# A nanobody against the helical face of a DUF982 protein

A binder at this site has to deal with mixed chemistry. The target, a DUF982 domain-containing protein from Hyphomicrobiales, presents helices on which small nonpolar residues lie beside amides and long, charged side chains. Covering the nonpolar surface releases water, but burying a neighboring polar group without a partner carries a cost.

All structures and outcomes here are computed predictions, and real binding may differ.

Target sequence: MDYLHFFSPVRISRGQGHPVEEVDNVAEAMVFLRKWPTGRRGPVYQCALNCCAAALSGQMSAEEARKAFTGFARITRLLDDDMALPVAGENRADIYALRR

Starting nanobody (VHH): QVQLVESGGGLVQAGGSLRLSCAASGFTGTLMGRYWYRQAPGKEREWVAAIWIRIGSTRYADSVKGRFTISRDNAKNTVYLQMNSLKPEDTAVYYCNVVLLSSSADFYLYWGQGTQVTVSA

Folding the sequences together gives this model.
């Protein structure tokens, strides 16, 4: 069965008290995105969702979808292995809204 | 440097139509999507429509489905929002946006300055 597996999983950390989740295929990334709060579905979310949907329909590779999902997880501060994001208490909402 | 220029706004009576344009220039990287958002006075900015540039798929907010159509002209790096059957509730500043994805999986978003749409009863 072809789940469009990622070359390496994307590791998701929701913070203290939550186990690290590994997302290792496009179908799992899609499940994660569909559970994302509706009030926080900005342009980056929509792009990641569309990339994953395109991969499931064969219009994009699993690795291209992985890159978009990784970018989404990074900007929302979910990456377990990305220590750079808690820089000096910068407002993540401003980064997500992408003030220049 | 990336520049986004919206145009096509104005004053229109309810039931009328307007076509918004958003021209993009000065960008590098992979252009992933173009979005229309709007913000009415005293309200938060809300998503209206999206077109994903690579495959041309489109999506719309429920409040505008069937009335608004997003389209593109890739030769001009321009996206359009055709707004039909306009209602006073559609009154807002309309913003376009472009989403870029770098090779290192960093997203960059750029916003235009907005164009006013006013729909009178």
């Amino acid at each position: 069965m072809d789940y469009l597996h990622f070359f390496s999983p994307v590791r998701i950390s929701r913070g203290q008290g939550h186990p690290v989740e590994e997302v290792d295929n496009v179908a799992e990334a899609m499940v994660f995105l569909r559970k994302w709060p509706t009030g926080r579905r900005g342009p980056v979310y929509q792009c990641a969702l569309n990339c994953c949907a395109a991969a499931l329909s064969g219009q994009m590779s699993a690795e291209e979808a992985r890159k978009a999902f990784t970018g989404f997880a990074r900007i929302t501060r979910l990456l377990d292995d990305d220590m750079a994001l808690p820089v000096a208490g910068e407002n993540r909402a401003d980064i997500y809204a992408l003030r220049r | 440097q990336v520049q986004l220029v919206e145009s096509g706004g104005g004053l229109v009576q309810a039931g009328g139509s307007l076509r918004l344009s958003c021209a993009a220039s000065g960008f590098t990287g992979t252009l992933m999507g173009r979005y229309w958002y709007r913000q009415a006075p005293g309200k938060e900015r809300e998503w209206v429509a999206a077109i994903w540039i690579r495959i041309g798929s489109t999506r719309y907010a429920d409040s505008v489905k069937g009335r608004f159509t997003i389209s593109r002209d890739n030769a001009k790096n321009t996206v359009y929002l055709q707004m039909n059957s306009l209602k006073p509730e559609d009154t807002a500043v309309y913003y376009c946006n472009v989403v870029l994805l770098s090779s290192s999986a960093d997203f960059y978003l750029y916003w235009g300055q907005g164009t006013q749409v006013t729909v009178s009863a």

Numbering runs sequentially along each chain and follows no antibody scheme. Mutations are always in the binder, and target residues are labelled as such. Each design is made from the running best and compared with it, beginning with the starting nanobody.

## CDR3 and CDR2 on the helices

F107L changes a CDR3 phenylalanine that lies against target Val44, Cys47, Ala68, Gly71 and Phe72. The mutation is predicted to be severely damaging, and the binder has no reliable placement. Those target residues form a nonpolar pocket, which leucine, though also hydrophobic, probably fills less well than a broad, flat ring.

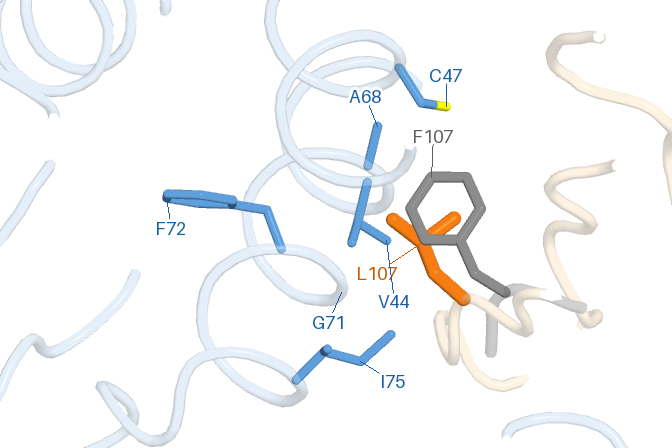
F107L near target Val44, Cys47, Ala68, Gly71, Phe72 and Ile75, with the old side chain gray, the new one orange and the target's residues blue. These views use one predicted model apiece and draw its polar contacts as dashes; the text follows the consensus of the predictions, so the two can differ.

In CDR2, W52M replaces a tryptophan touching target Asn50, Cys51, Ala54 and Met60. This is predicted to be damaging. Methionine reaches the same residues, and binder Arg59 gains a hydrogen bond to target Asn50, but binder Tyr35 loses both its packing and its backbone hydrogen bond with target Pro43. The cost may lie in how the binder sits as a whole.

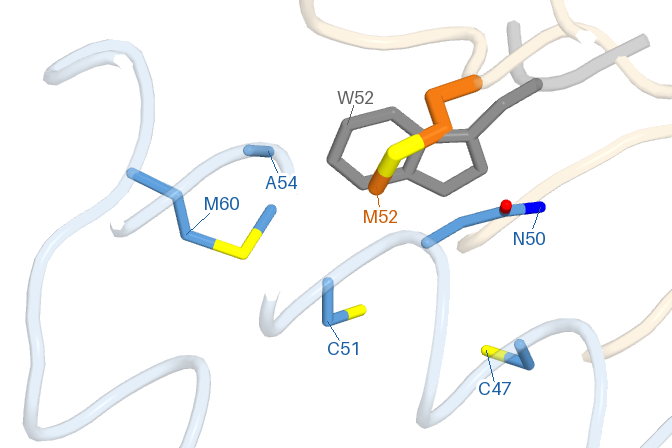
W52M with target Cys47, Asn50, Cys51, Ala54 and Met60.

A105K+D106Y+F107G rewrites a stretch of CDR3. Ala105 touches target Lys67 and Thr70 and hydrogen-bonds through its backbone to target Arg74, Asp106 forms a salt bridge with that arginine, and Phe107 fills the pocket. The prediction is heavily damaging, with no dependable binding geometry. Emptying the pocket is a plausible cause, although the mutations cannot be separated.

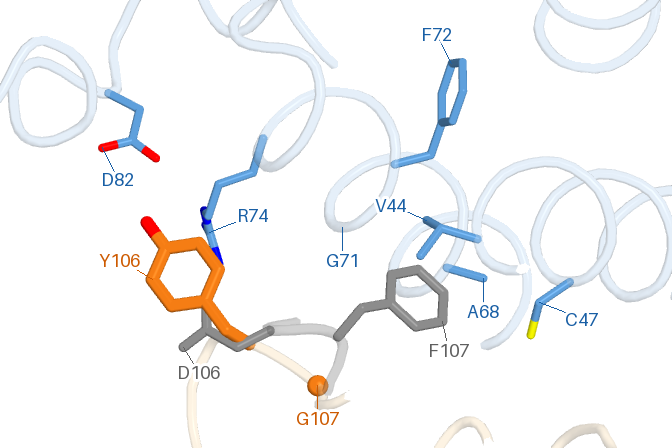
D106Y and F107G, laid onto the earlier design's pose, with target Val44, Cys47, Ala68, Gly71, Phe72, Arg74 and Asp82.

L109F alters the CDR3 leucine resting on target Pro43 and Val44. It is predicted to be very damaging, leaving the complex poorly defined. Leucine's branched shape may suit this spot better than a rigid ring, but there are no trustworthy new contacts to confirm that.

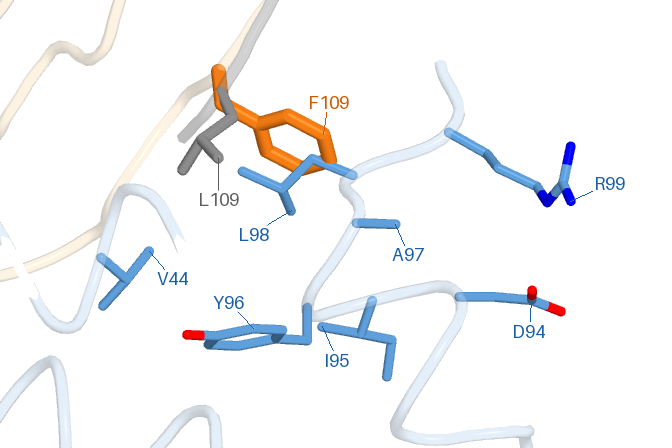
L109F, laid onto the earlier design's pose, with target Val44 and Asp94 through Arg99.

F107Y+L109W changes both the pocket phenylalanine and the leucine beside target Pro43 and Val44. The pair is predicted to be damaging. In a shifted pose, Tyr107 hydrogen-bonds to the backbone of target Ala68 but leaves target Phe72, while Trp109 meets target Val44, Asn91 and Asp94. Binder Tyr35 loses target Pro43, and binder Arg54 loses target Met60. The new hydrogen bond apparently cannot repay the lost packing. Still, this design suffers less than L109F, so bulk at 109 is an incomplete explanation.

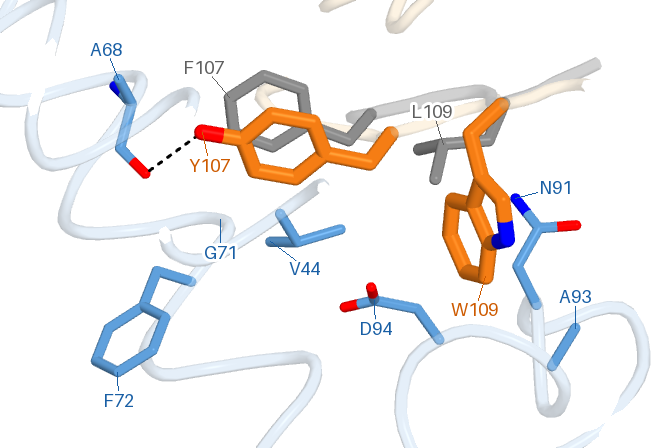
F107Y+L109W with target Val44, Ala68, Gly71, Phe72, Asn91, Ala93 and Asp94.

## Around target Lys67, Gln59 and Arg74

L101K+S102D puts charges into CDR3, where Leu101 contacts target Lys67 and Ala68 and Ser102 only grazes that lysine. The result is predicted to be strongly damaging, and no reliable complex emerges. Leucine can cover alanine and the hydrocarbon stem of lysine, so a charge at 101 may be costly, though Asp102 could also contribute.

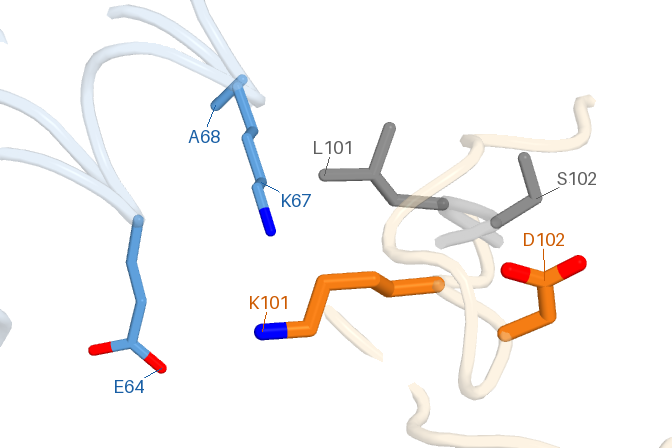
L101K+S102D with target Glu64, Lys67 and Ala68.

I55F+N97R+S102Y enlarges CDR2's Ile55, which touches target Gln59, along with CDR3's Asn97 and Ser102, which brush target Pro43 and Lys67 respectively. Together they are predicted to be badly damaging. The binder's position becomes uncertain, so crowding is only a guess and no single mutation can be blamed.

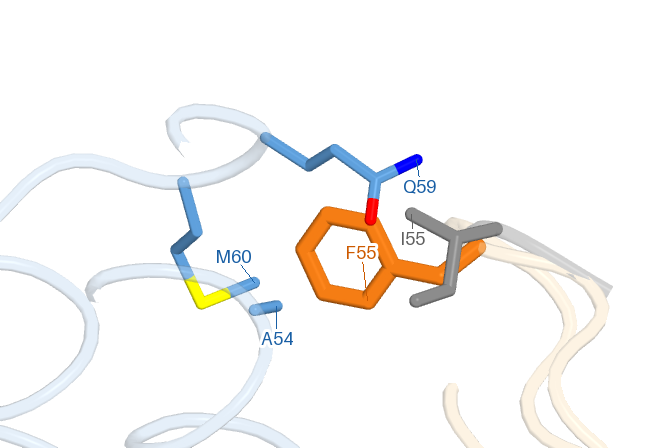
I55F, laid onto the earlier design's pose, with target Ala54, Gln59 and Met60.

G29S+R54V+D106Y spans all three CDRs. Gly29 has no steady target contact, Arg54 touches target Met60 and pairs with target Glu64, and Asp106 pairs with target Arg74. This design is predicted to be advantageous and becomes the running best, with all three mutations carried forward. The pose shifts: Val54 keeps contact with target Met60, Tyr106 lies against target Arg74, and Ser29 still has no steady partner. Exposed salt bridges often contribute little because water competes for both charges, which may explain why packing can replace them here. The credit belongs to the set.

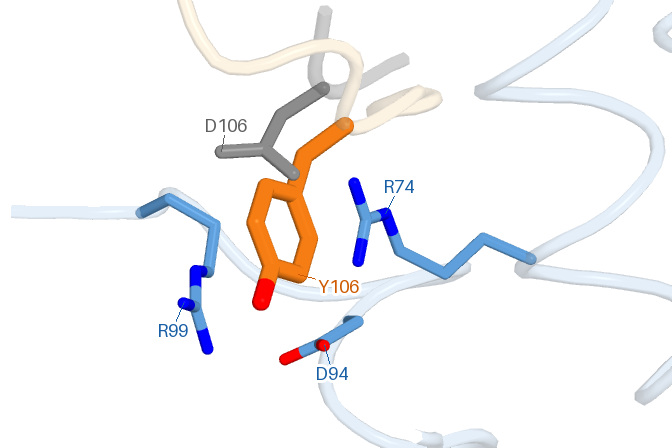
D106Y with target Arg74, Asp94 and Arg99.

S104D changes a CDR3 serine whose backbone hydrogen-bonds to target Arg74. It is predicted to be tolerated, with essentially no change, and is not kept. The bond survives a shift in pose, as is reasonable for a contact that does not use the side chain.

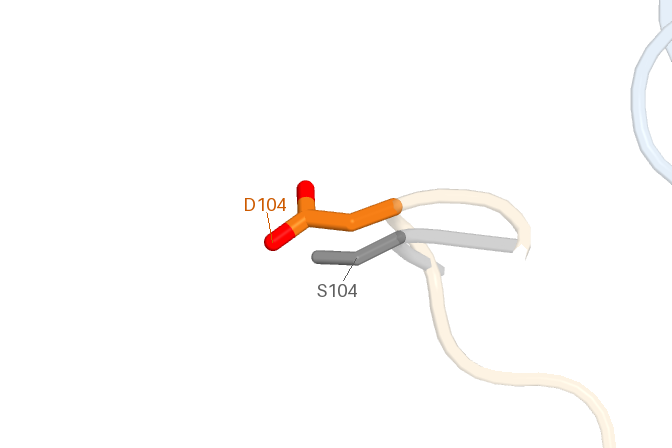
S104D, with no target residue close enough to be drawn.

A105G+Y106G removes the side chains that touch target Lys67 and Thr70 (from Ala105) and target Arg74 (from Tyr106). Here the prediction is severely damaging, with no settled placement. Besides giving up packing, adjacent glycines probably loosen the backbone that presents Phe107 to its pocket.

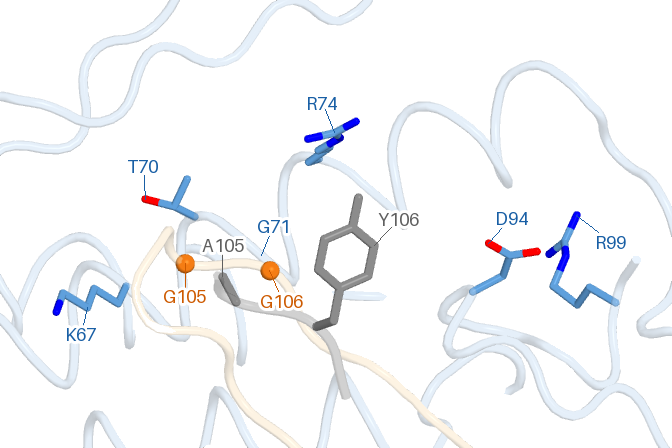
A105G+Y106G with target Lys67, Thr70, Gly71, Arg74, Asp94 and Arg99.

L101E places an acid where leucine meets target Lys67 and Ala68. The mutation is predicted to be highly damaging, and the binding geometry is unresolved. Glutamate might seem a natural partner for lysine, but designs with either charge at 101 fare poorly. The likely need is for nonpolar cover.

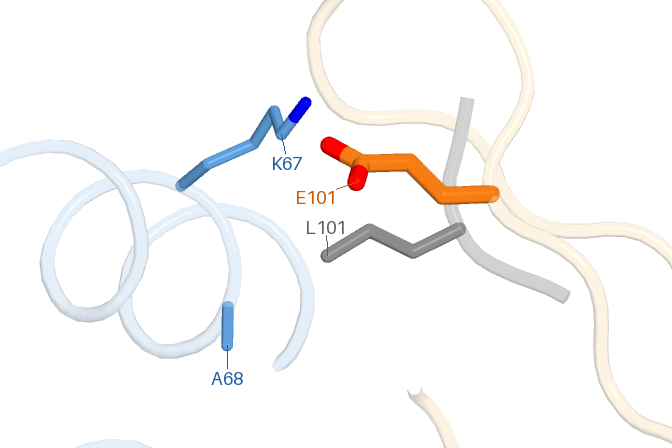
L101E, laid onto the earlier design's pose, with target Lys67 and Ala68.

## CDR2 and CDR1 side chains

W52E+S104D pairs the mutation at the serine bonded to target Arg74 with replacement of Trp52, which in the running best touches target Cys47 and Asn50. The combination is predicted to be advantageous, and both mutations enter the running best. Glu52 hydrogen-bonds to target Asn50, and Asp104 keeps the backbone bond. As the pose shifts, binder Val54 gains target Cys51, binder Ile55 moves from target Gln59 to Asn50, and binder Tyr35 loses its hydrogen bond to target Pro43.

Since S104D alone makes little difference, W52E is the likelier source of the gain, although the two may cooperate. A carboxylate can accept a hydrogen bond from the asparagine amide far better than methionine can, but W52M was tried in a different background.

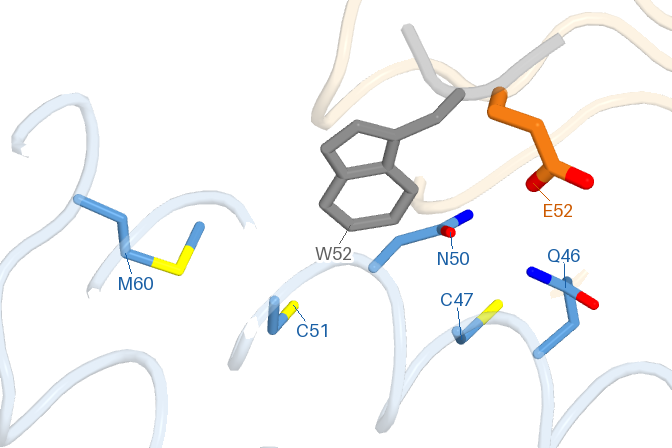
W52E with target Gln46, Cys47, Asn50, Cys51 and Met60.

I55V shortens the isoleucine now resting on target Asn50. This is predicted to be tolerated, leaving things about level, and Ile55 stays. Valine makes the same contact, which suggests that the extra carbon does little.

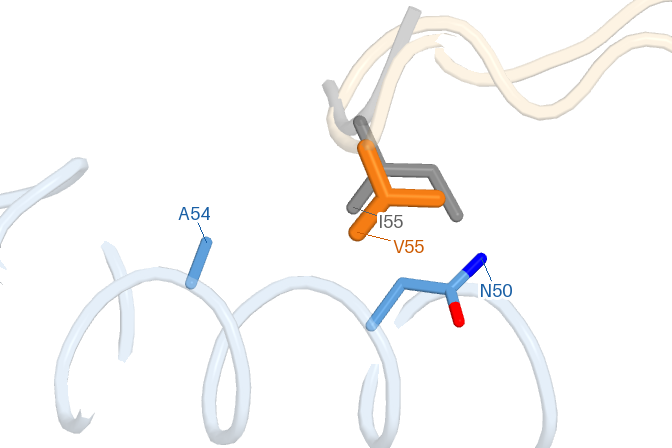
I55V with target Asn50 and Ala54.

R34V replaces a CDR1 arginine that has no steady contact with the target. The prediction is advantageous, and Val34 joins the running best. Valine also lacks a steady partner, but contacts change elsewhere. Binder Tyr35 gains target Leu98, and framework Tyr37 lies against target Tyr96 and hydrogen-bonds to its backbone. Meanwhile binder Val54 loses target Met60, and binder Val99 loses target Pro43. The effect seems indirect: removing a long, charged side chain may let the binder settle against the target's C-terminal loop.

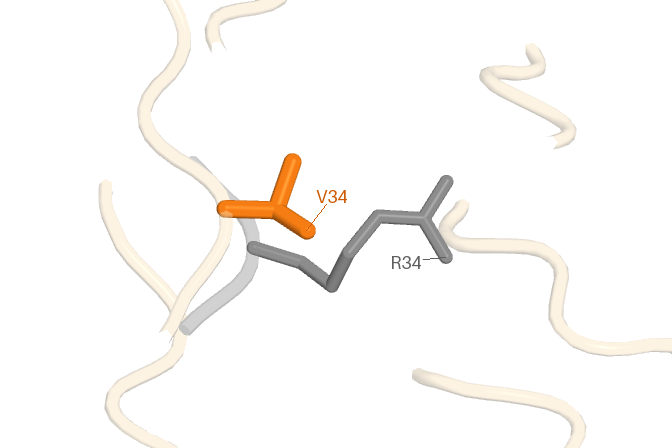
R34V, with no target residue close enough to be drawn.

## CDR3 along target Thr70 to Arg74

A105Y enlarges the alanine that touches target Lys67 and Thr70 and bonds through its backbone to target Arg74. It is predicted to be strongly damaging. Tyrosine keeps these contacts, yet framework Tyr37 and Arg45 both lose target Tyr96. A bulky ring may disturb the binder's seating enough to open a distant part of the interface.

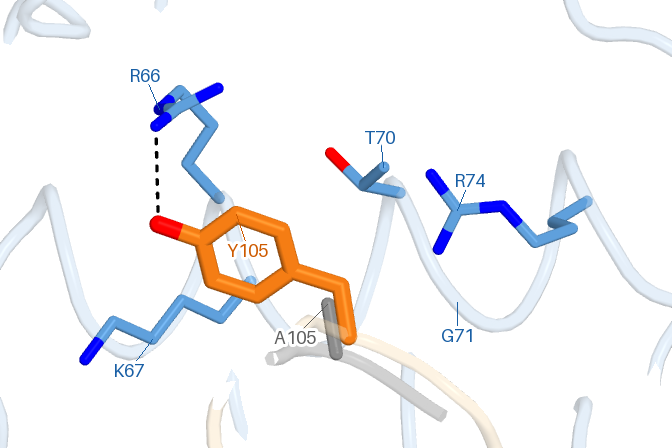
A105Y with target Arg66, Lys67, Thr70, Gly71 and Arg74.

F107L+Y108N changes the pocket phenylalanine and its neighbor Tyr108, which has no steady target contact. The pair is predicted to be very damaging. Leu107 reaches target Val44, Gly71 and Phe72 but misses Cys47 and Ala68, Asn108 finds no steady partner, and binder Asp104 loses its bond to target Arg74. This supports the idea that leucine underfills the pocket, though Y108N may add to the loss.

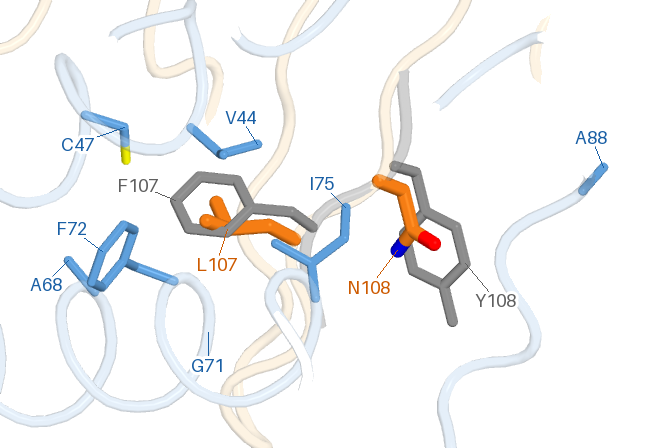
F107L+Y108N with target Val44, Cys47, Ala68, Gly71, Phe72, Ile75 and Ala88.

I55T+A105Q+F107L alters the isoleucine on target Asn50, the alanine by target Lys67, Thr70 and Arg74, and the pocket phenylalanine. This design is predicted to be severely damaging, with no credible placement. F107L could account for that, given its earlier effect alone, so little can be concluded about the other two.

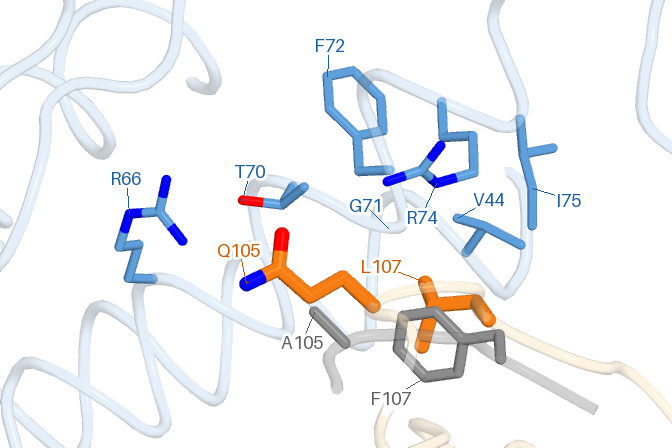
F107L and A105Q with target Val44, Arg66, Thr70, Gly71, Phe72, Arg74 and Ile75.

## The whole interface

The best design overall carries G29S+R34V+W52E+R54V+S104D+Y106 in place of Asp106. It is predicted to be far better than the start, with a confidently modelled interface.

Final sequence: QVQLVESGGGLVQAGGSLRLSCAASGFTSTLMGVYWYRQAPGKEREWVAAIEIVIGSTRYADSVKGRFTISRDNAKNTVYLQMNSLKPEDTAVYYCNVVLLSSDAYFYLYWGQGTQVTVSA

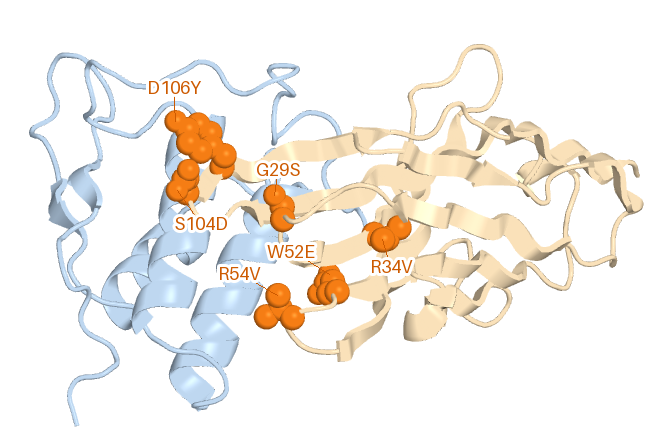
The final complex, with the target pale blue, the binder pale orange and side chains that differ from the start as orange spheres.

The predictions favor a binder anchored by CDR3, with phenylalanine at 107 in the pocket formed by target Val44, Cys47, Ala68, Gly71 and Phe72. Around it they favor leucine at 101 over target Lys67 and Ala68, leucine at 109 on target Val44, and a small alanine at 105. The backbone at 104 and 105 bonds to target Arg74, with serine or aspartate acceptable at 104 and tyrosine fitting at 106.

In CDR2, the favored arrangement has glutamate at 52 bonding to target Asn50, with compact aliphatic residues at 54 and 55. Valine is preferred to arginine at 34, and comes with contacts from binder Tyr35 and Tyr37 to target Leu98 and Tyr96.

The predictions argue against replacing Phe107, charging 101, placing large rings at 105 or 109, or putting glycines at both 105 and 106. At this site they appear to reward close nonpolar fit more than the starting salt bridges.